# Side-chain requirements for a nanobody against an Emticicia HPt domain

The surface covered by this nanobody is a largely helical face of an HPt domain-containing protein from Emticicia. It combines aromatic and aliphatic side chains with several acidic ones. All structures and binding effects described here are computational predictions, not experimental observations.

Target sequence: MFETHQFNTILDKEFLLENYDTLEYLLEVFGDFLALMPEEVEEIKAAQAENDKDKVVRKIHAISSAVGFVGGIDLSDRMKKFEVKAKNDPDFDIANEESQAIVNEIDAFIGIIQQEYNQLS

Starting nanobody: EVQLVESGGGLVQAGGSLRLSCAASGFDFSLYIMGWYRQAPGKQRVVVASIRPVGGTNYPDSVKGRFTISRDNAKNTVYLQMNSLKPEDTAVYYCAKTDFGGRPPDHWGQGTQVTVSS

Predicted structure:
């Protein structure tokens, strides 16, 4: 059933079909993502405002894993590269344009998962 | 550094109860699946309870109705309430952390011994 679903092209359909045996399980994982990630994004924004690089990096790390497990492999990989860049540069500005763009992409990605969840429910 | 520290194990008579606790640190606890596993002497480590970030739980038939997993995200703690204990529940009980998508656990505690006497 969900094997014939047209996932948004930013999601890795092969990964999702290989890792989730039933639609019910897939929806449980997507539901968990949608319940938790909006607050995580707000916490990143708050940490950026406080110039708390360590907290931003920790949140990005955790969110990148969750993004990967709901099929956002490309975004997850780009978030991991951002994490490494921020860790390794003591002058890295966690509120710069690149940092803002990553956060905006996560917000947009949450919206895409919501659309998929609604279509598959 | 991820740390999982179990407590609450001990010796109890059959029919009794115990409550295990697992204090977690070094990761964003609220985002992970937490679980309890057990390993009896000479046996494989097997799951006895799991709890998803938003509270959904799962149990094998051998403990369903007797064991209850819960979590307190404010305290970064996961619990296992074990009721109606049987000698076959004797094992070392391990707390485990699993990534968001339910993959095999990637971190384990040191374990706590539970011994149920007849």
């Amino acid at each position: 059933m969900f094997e014939t679903h047209q996932f948004n092209t930013i999601l890795d359909k092969e990964f999702l079909l290989e890792n989730y045996d039933t639609l019910e399980y897939l929806l449980e994982v997507f539901g968990d993502f949608l319940a938790l990630m909006p607050e995580e994004v707000e916490e990143i924004k708050a940490a950026q405002a406080e110039n708390d690089k360590d907290k931003v990096v920790r949140k990005i790390h955790a969110i990148s894993s969750a993004v990967g497990f709901v099929g956002g492999i490309d975004l997850s990989d780009r978030m991991k590269k951002f994490e490494v860049k921020a860790k390794n540069d003591p002058d890295f500005d966690i509120a710069n344009e690149e940092s803002q763009a990553i956060v905006n992409e996560i917000d947009a990605f949450i919206g895409i998962i919501q659309q998929e969840y609604n279509q598959l429910s | 550094e991820v740390q999982l520290v179990e407590s609450g194990g001990g010796l109890v008579q059959a029919g009794g109860s115990l409550r295990l606790s697992c204090a977690a640190s070094g990761f964003d606890f609220s985002l992970y699946i937490m679980g309890w596993y057990r390993q009896a002497p000479g046996k494989q480590r097997v799951v006895v309870a799991s709890i998803r970030p938003v509270g959904g739980t799962n149990y094998p038939d051998s403990v369903k109705g007797r064991f209850t997993i819960s979590r307190d995200n404010a305290k970064n703690t996961v619990y296992l309430q074990m009721n109606s204990l049987k000698p076959e529940d004797t094992a070392v009980y391990y707390c485990a952390k699993t990534d968001f998508g339910g993959r095999p656990p990637d971190h384990w505690g040191q374990g706590t011994q539970v011994t149920v006497s007849s």

Residues are numbered sequentially along each chain, without an antibody numbering scheme. In the starting model, the binder's CDR1 loop lies against target Leu36 and Glu40, while CDR2 meets Glu28, Asp32 and Leu36. CDR3 covers a target region that includes Tyr25, Phe33 and Phe69. Each trial modifies the current lead, initially this starting design, and is compared with it.

## 1. F100Y and R103Y

Together, the CDR3 substitutions F100Y and R103Y are predicted to weaken binding greatly. In the lead, Phe100 rests against target Val29, Asp32, Phe33, Ala66 and Phe69, while Arg103 contacts Phe69 and hydrogen-bonds to Asn19. The variant cannot be placed reliably. Burying a hydroxyl or losing the arginine could be responsible, and neither change is kept.

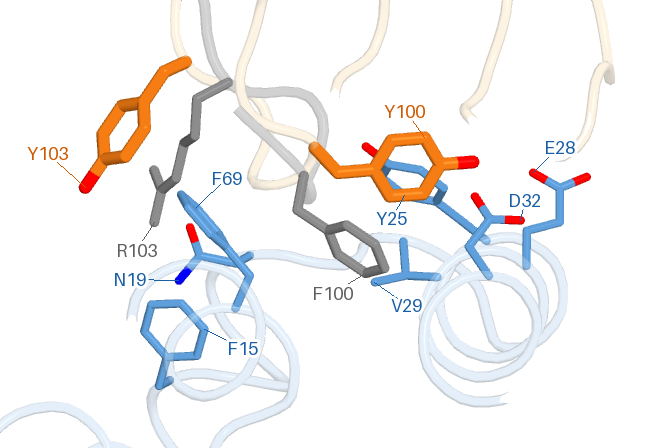
F100Y and R103Y overlaid on the earlier pose near target Asn19, Val29, Asp32 and Phe69, with old side chains gray, new ones orange and target residues blue. Each close-up shows one of several predicted models, with close polar atoms joined by dashes; the description keeps to bonds found in a majority of the models.

## 2. V54I

V54I, in CDR2, leaves predicted binding essentially unchanged. Valine touches target Asp32 and Leu36, and the longer isoleucine also reaches Ala35. The extra nonpolar contact brings no evident benefit, so valine stays.

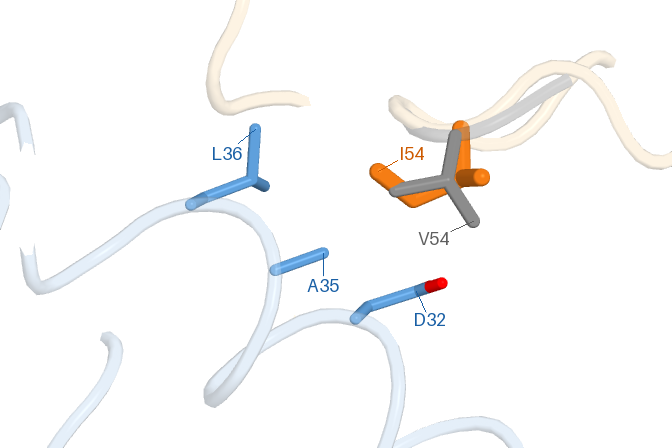
V54I beside target Asp32, Ala35 and Leu36.

## 3. G102M

G102M produces a large predicted loss. Gly102 in CDR3 only grazes target Tyr25, yet with methionine there the model finds no dependable binding arrangement. The loop may need glycine's small size or backbone freedom, and the lead retains it.

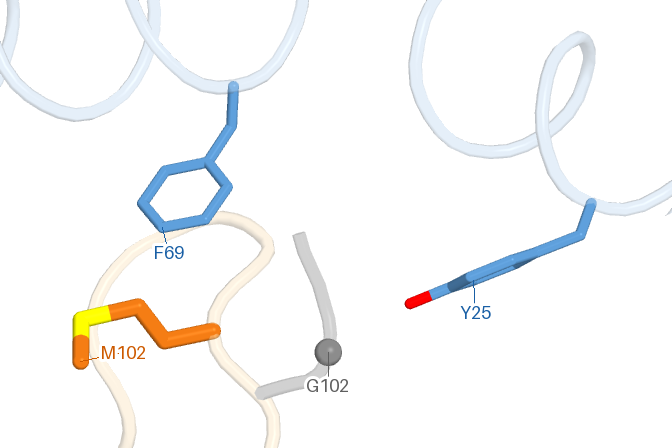
G102M near target Tyr25 and Phe69.

## 4. T98S

The CDR3 substitution T98S is predicted to strengthen binding. Neither threonine nor serine touches the target consistently, so direct contacts do not explain the result. Elsewhere, binder Asp28 gains packing against target Lys59 and Ala62, and binder Leu31 also reaches Ala62. Removing a methyl group may let the loops settle differently. This variant becomes the current lead.

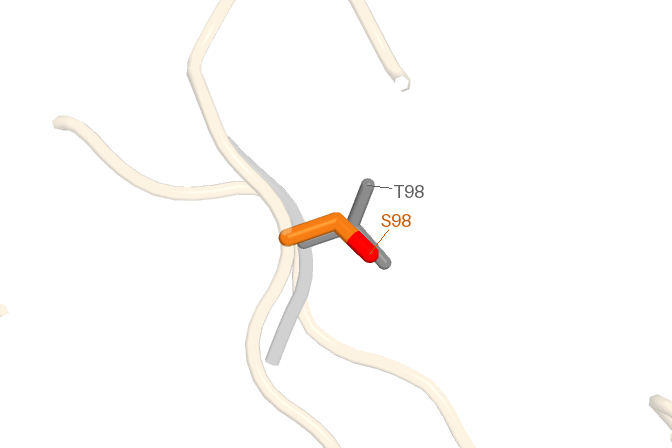
T98S, with no target residue close enough to be drawn.

## 5. L31F and Y32H

Combining L31F and Y32H in CDR1 gives a predicted gain. Phe31 meets the same target residues as leucine (Leu36, Met37, Glu40, Ala62 and Ile63), perhaps filling that patch more fully. Tyr32 skims target His61 and Ala62, whereas His32 has no persistent partner.

Binder Asp28 also loses its unfavorable proximity to target Glu40, along with its packing and salt bridge to Lys59. This trial cannot divide the credit, and both substitutions are carried forward.

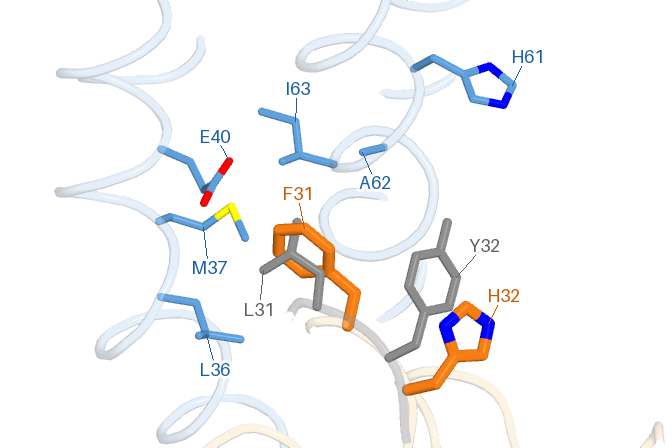
L31F and Y32H with target Leu36, Met37, Glu40, His61, Ala62 and Ile63.

## 6. P53H and G101L

The variant carrying P53H and G101L severely underperforms in silico. In the lead, Pro53 of CDR2 lightly brushes target Asp32 and Leu36, and the backbone of Gly101 in CDR3 hydrogen-bonds to target Tyr25. No reliable complex emerges for the variant. Proline and glycine both shape loops, so either replacement might distort the interface, and both are discarded.

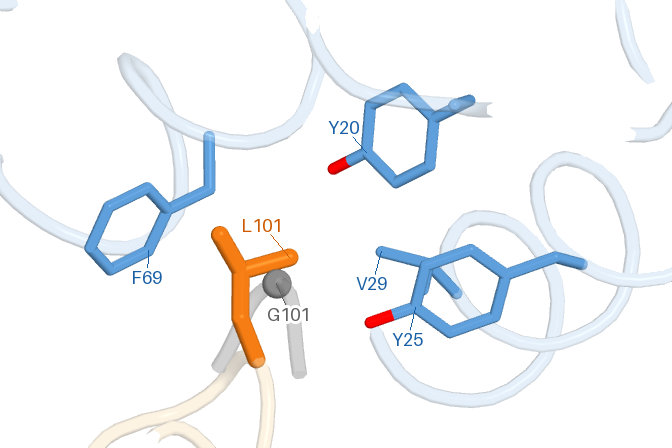
G101L near target Tyr20, Tyr25, Val29 and Phe69.

## 7. G102D

G102D is predicted to weaken binding sharply. Where glycine only skirts target Tyr25, aspartate lies against Phe69, and binder Arg103 shifts from that ring to Tyr25. A carboxylate is a poor partner for a nonpolar ring. Since uncharged methionine also fares badly, however, the likelier common cause is a need for glycine, which stays.

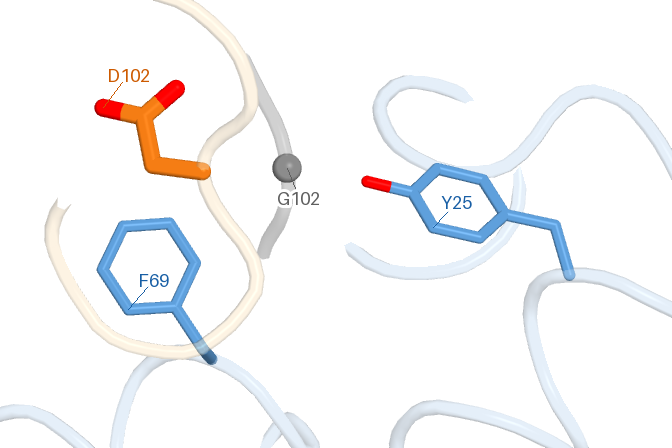
G102D beside target Tyr25 and Phe69.

## 8. R52H

R52H, in CDR2, brings a large predicted loss. Arg52 lies along target Glu28 and forms a salt bridge with Asp32, while the histidine variant has no trustworthy placement. Shorter and mostly neutral, histidine probably supplies neither the reach nor the charge suited to this acidic patch. The lead keeps arginine.

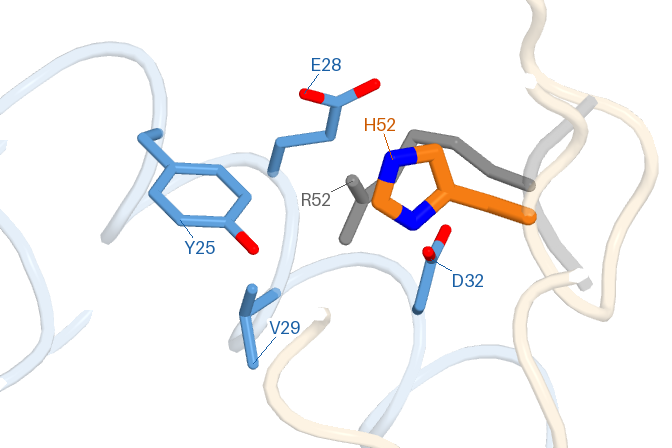
R52H with target Tyr25, Glu28, Val29 and Asp32.

## 9. D99Y

With D99Y in CDR3, the binder underperforms in silico by a wide margin. Aspartate contacts target Phe69. Tyrosine preserves that contact, adds Ser65 and Ala66, and hydrogen-bonds to the Ala66 backbone. Binder Pro53 and Arg103 also gain contacts, with target Leu36 and Tyr25 respectively.

In CDR1, however, Phe31 loses target Leu36 and Ile63, and Asp28 loses Ala62. The bulky ring may tilt the binder away from more valuable packing, and it is not adopted.

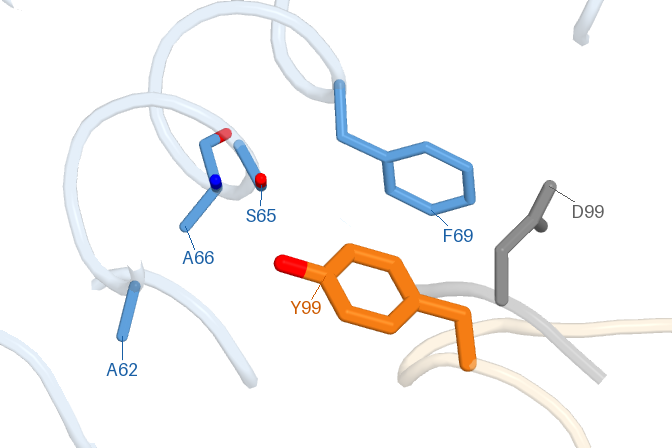
D99Y near target Ala62, Ser65, Ala66 and Phe69.

## 10. S30K

S30K outperforms the current lead in silico. Ser30 in CDR1 makes only marginal contact with target Leu36, whereas lysine forms a salt bridge with Glu40. Binder Arg52 also gains packing against target Tyr25. A long, positive side chain reaching an acidic neighbor plausibly explains the gain, and Lys30 joins the lead.

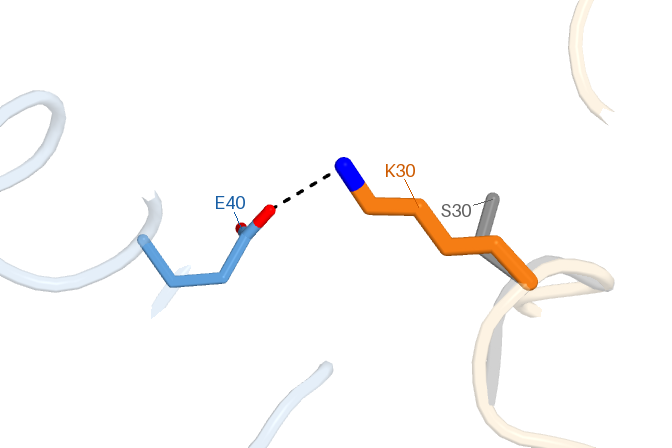
S30K with target Glu40.

## 11. P53R and F100L

Pairing P53R with F100L results in a large predicted loss. In the lead, Pro53 sits at the fringe of target Asp32 and Leu36, while Phe100 occupies the mostly nonpolar patch around target Phe33 and Phe69. The variant's position is too uncertain for contacts to be read. Leucine may underfill the patch, or arginine may disturb CDR2, and neither is retained.

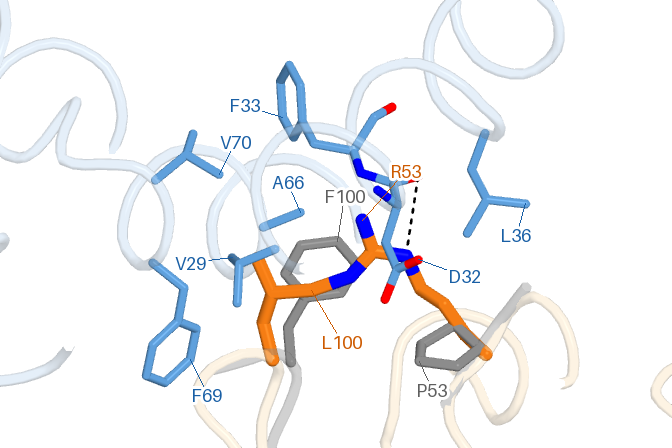
F100L and P53R with target residues including Asp32, Phe33, Leu36 and Phe69.

## 12. F31H and R103N

F31H and R103N together are predicted to weaken binding greatly. His31 keeps target Met37 and Glu40 and hydrogen-bonds to the latter, but gives up Leu36, Ala62 and Ile63. Asn103 scarcely reaches target Asn19 and Phe69, where arginine rests on the Phe69 ring.

Binder Lys30 also approaches the like-charged target Lys59, and binder Arg52 loses its packing with Tyr25. One new hydrogen bond apparently cannot offset these changes, and the pair is dropped.

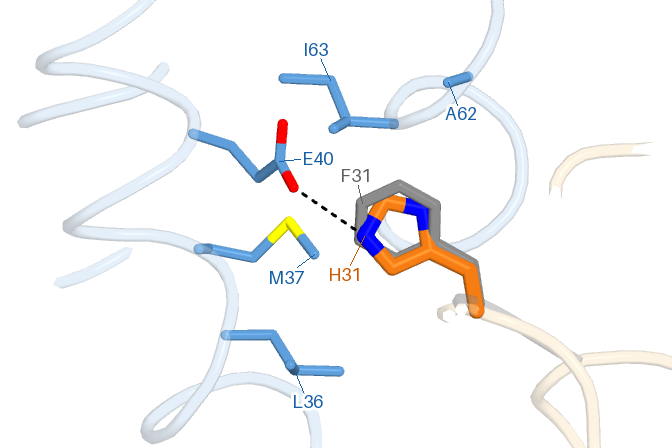
F31H among target Leu36, Met37, Glu40, Ala62 and Ile63.

## 13. V54I and R103Y

The combination of V54I and R103Y underperforms in silico. Ile54 again adds target Ala35 to Asp32 and Leu36. Tyr103 exchanges arginine's contact with target Phe69 for a glancing one with Tyr25, against which binder Arg52 no longer packs. Because V54I alone is neutral in an earlier lead, R103Y is the likelier cause. The current lead stands.

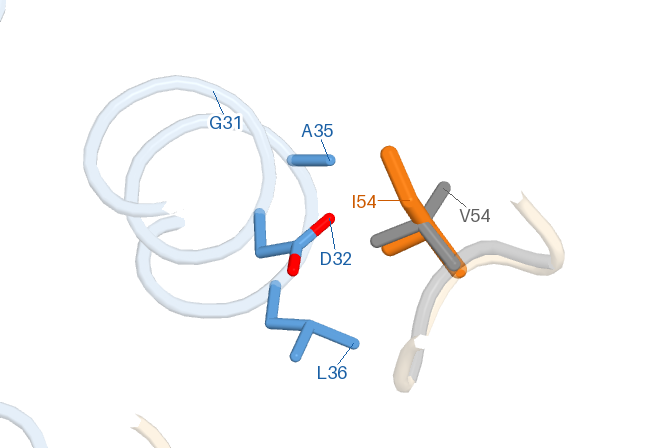
V54I near target Gly31, Asp32, Ala35 and Leu36.

## 14. F31L

F31L, which restores the starting residue, gives a predicted loss. Leucine keeps target Leu36, Met37 and Ala62 but loses Glu40 and Ile63. Binder Lys30 gains a salt bridge to target Glu43 while nearing Lys59, and binder Asp28 again approaches target Glu40, both approaches pairing like charges. This single change supports a contribution from phenylalanine itself, which is retained.

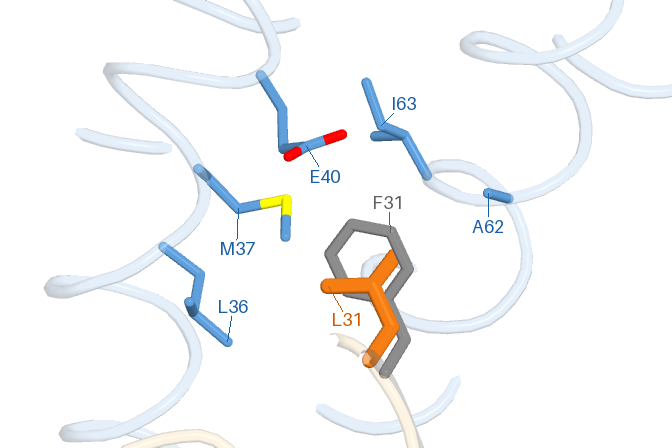
F31L among target Leu36, Met37, Glu40, Ala62 and Ile63.

## 15. F100A

F100A is predicted to weaken binding severely. It removes the ring that spans target Val29, Asp32, Phe33, Ala66 and Phe69, and no well-defined complex remains. With no accompanying substitution, the result suggests that Phe100 is a hydrophobic anchor. The lead is unchanged.

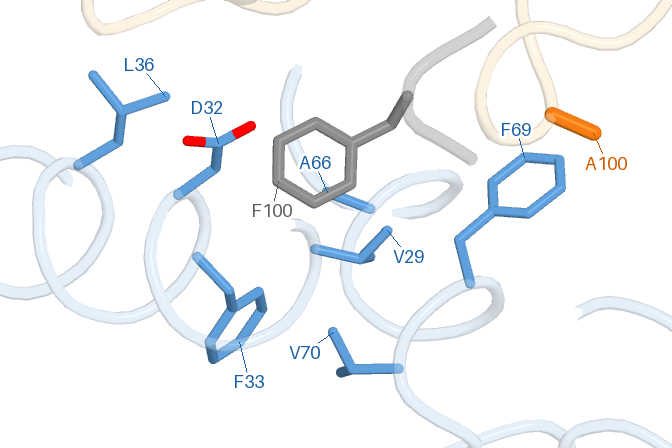
F100A overlaid on the earlier pose near target Val29, Asp32, Phe33, Ala66 and Phe69.

## 16. D28E

D28E makes no appreciable difference in silico. Both acidic side chains at this CDR1 position touch target Ala62, and the extra methylene finds no new partner. Aspartate remains in the lead.

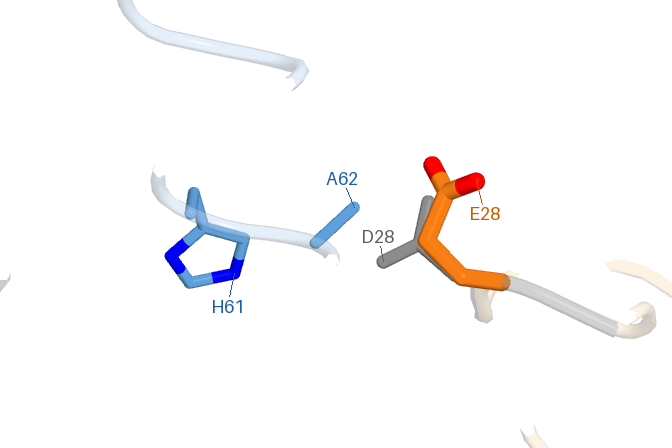
D28E beside target His61 and Ala62.

## 17. V54H and D99L

V54H with D99L yields a large predicted loss. His54 gives up valine's contact with target Leu36, instead lying against Gly31 and Asp32, with a hydrogen bond to Glu28 and a backbone hydrogen bond to Asp32. Binder Pro53 settles against target Asp32 and Leu36. Leu99, like aspartate, touches target Phe69.

Meanwhile, binder Asp28 and Phe31 lose target Ala62 and Ile63 respectively, Arg52 loses a hydrogen bond to target Tyr25, and Lys30 nears target Lys59. The CDR1 losses resemble those with D99Y, although either substitution could be responsible. Neither is kept.

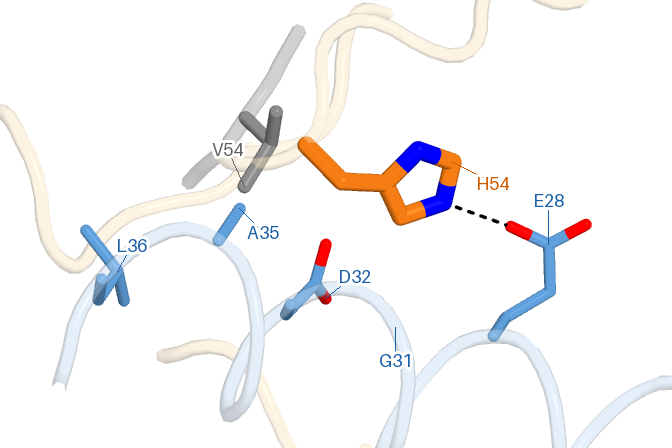
V54H with target Glu28, Gly31, Asp32, Ala35 and Leu36.

## The resulting design and the target's preferences

The best design is the lead from trial 10, carrying S30K, L31F, Y32H and T98S. It greatly outperforms the starting nanobody in silico, and its interface is modelled with confidence.

Final sequence: EVQLVESGGGLVQAGGSLRLSCAASGFDFKFHIMGWYRQAPGKQRVVVASIRPVGGTNYPDSVKGRFTISRDNAKNTVYLQMNSLKPEDTAVYYCAKSDFGGRPPDHWGQGTQVTVSS

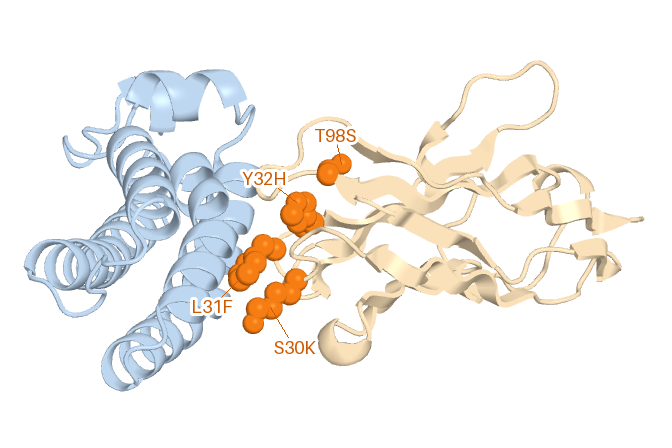
The whole final complex, with the target pale blue, the binder pale orange and side chains that differ from the start as orange spheres.

The predictions favor a binder with two phenylalanine anchors: Phe100 against the target patch around Phe33 and Phe69, and Phe31 against Leu36, Met37, Ala62 and Ile63. They also favor long, positive side chains facing the target's acids, with Lys30 paired to Glu40 and Arg52 to Asp32.

In supporting roles, the models prefer binder Asp99 and Arg103 beside target Phe69, and accept valine or isoleucine at position 54 and either acid at 28. Serine is favored over threonine at 98 and glycine is preferred at 102, despite little direct contact. Binder Gly101 supplies a backbone hydrogen bond to target Tyr25, although its individual importance, like that of Pro53 and His32, remains untested.

The predictions argue against shrinking either anchor, replacing the interface arginines or adding a side chain at 102. They also caution against gaining local contacts at the expense of CDR1 packing, since a substitution that touches more of the target can still weaken the modelled interface as a whole.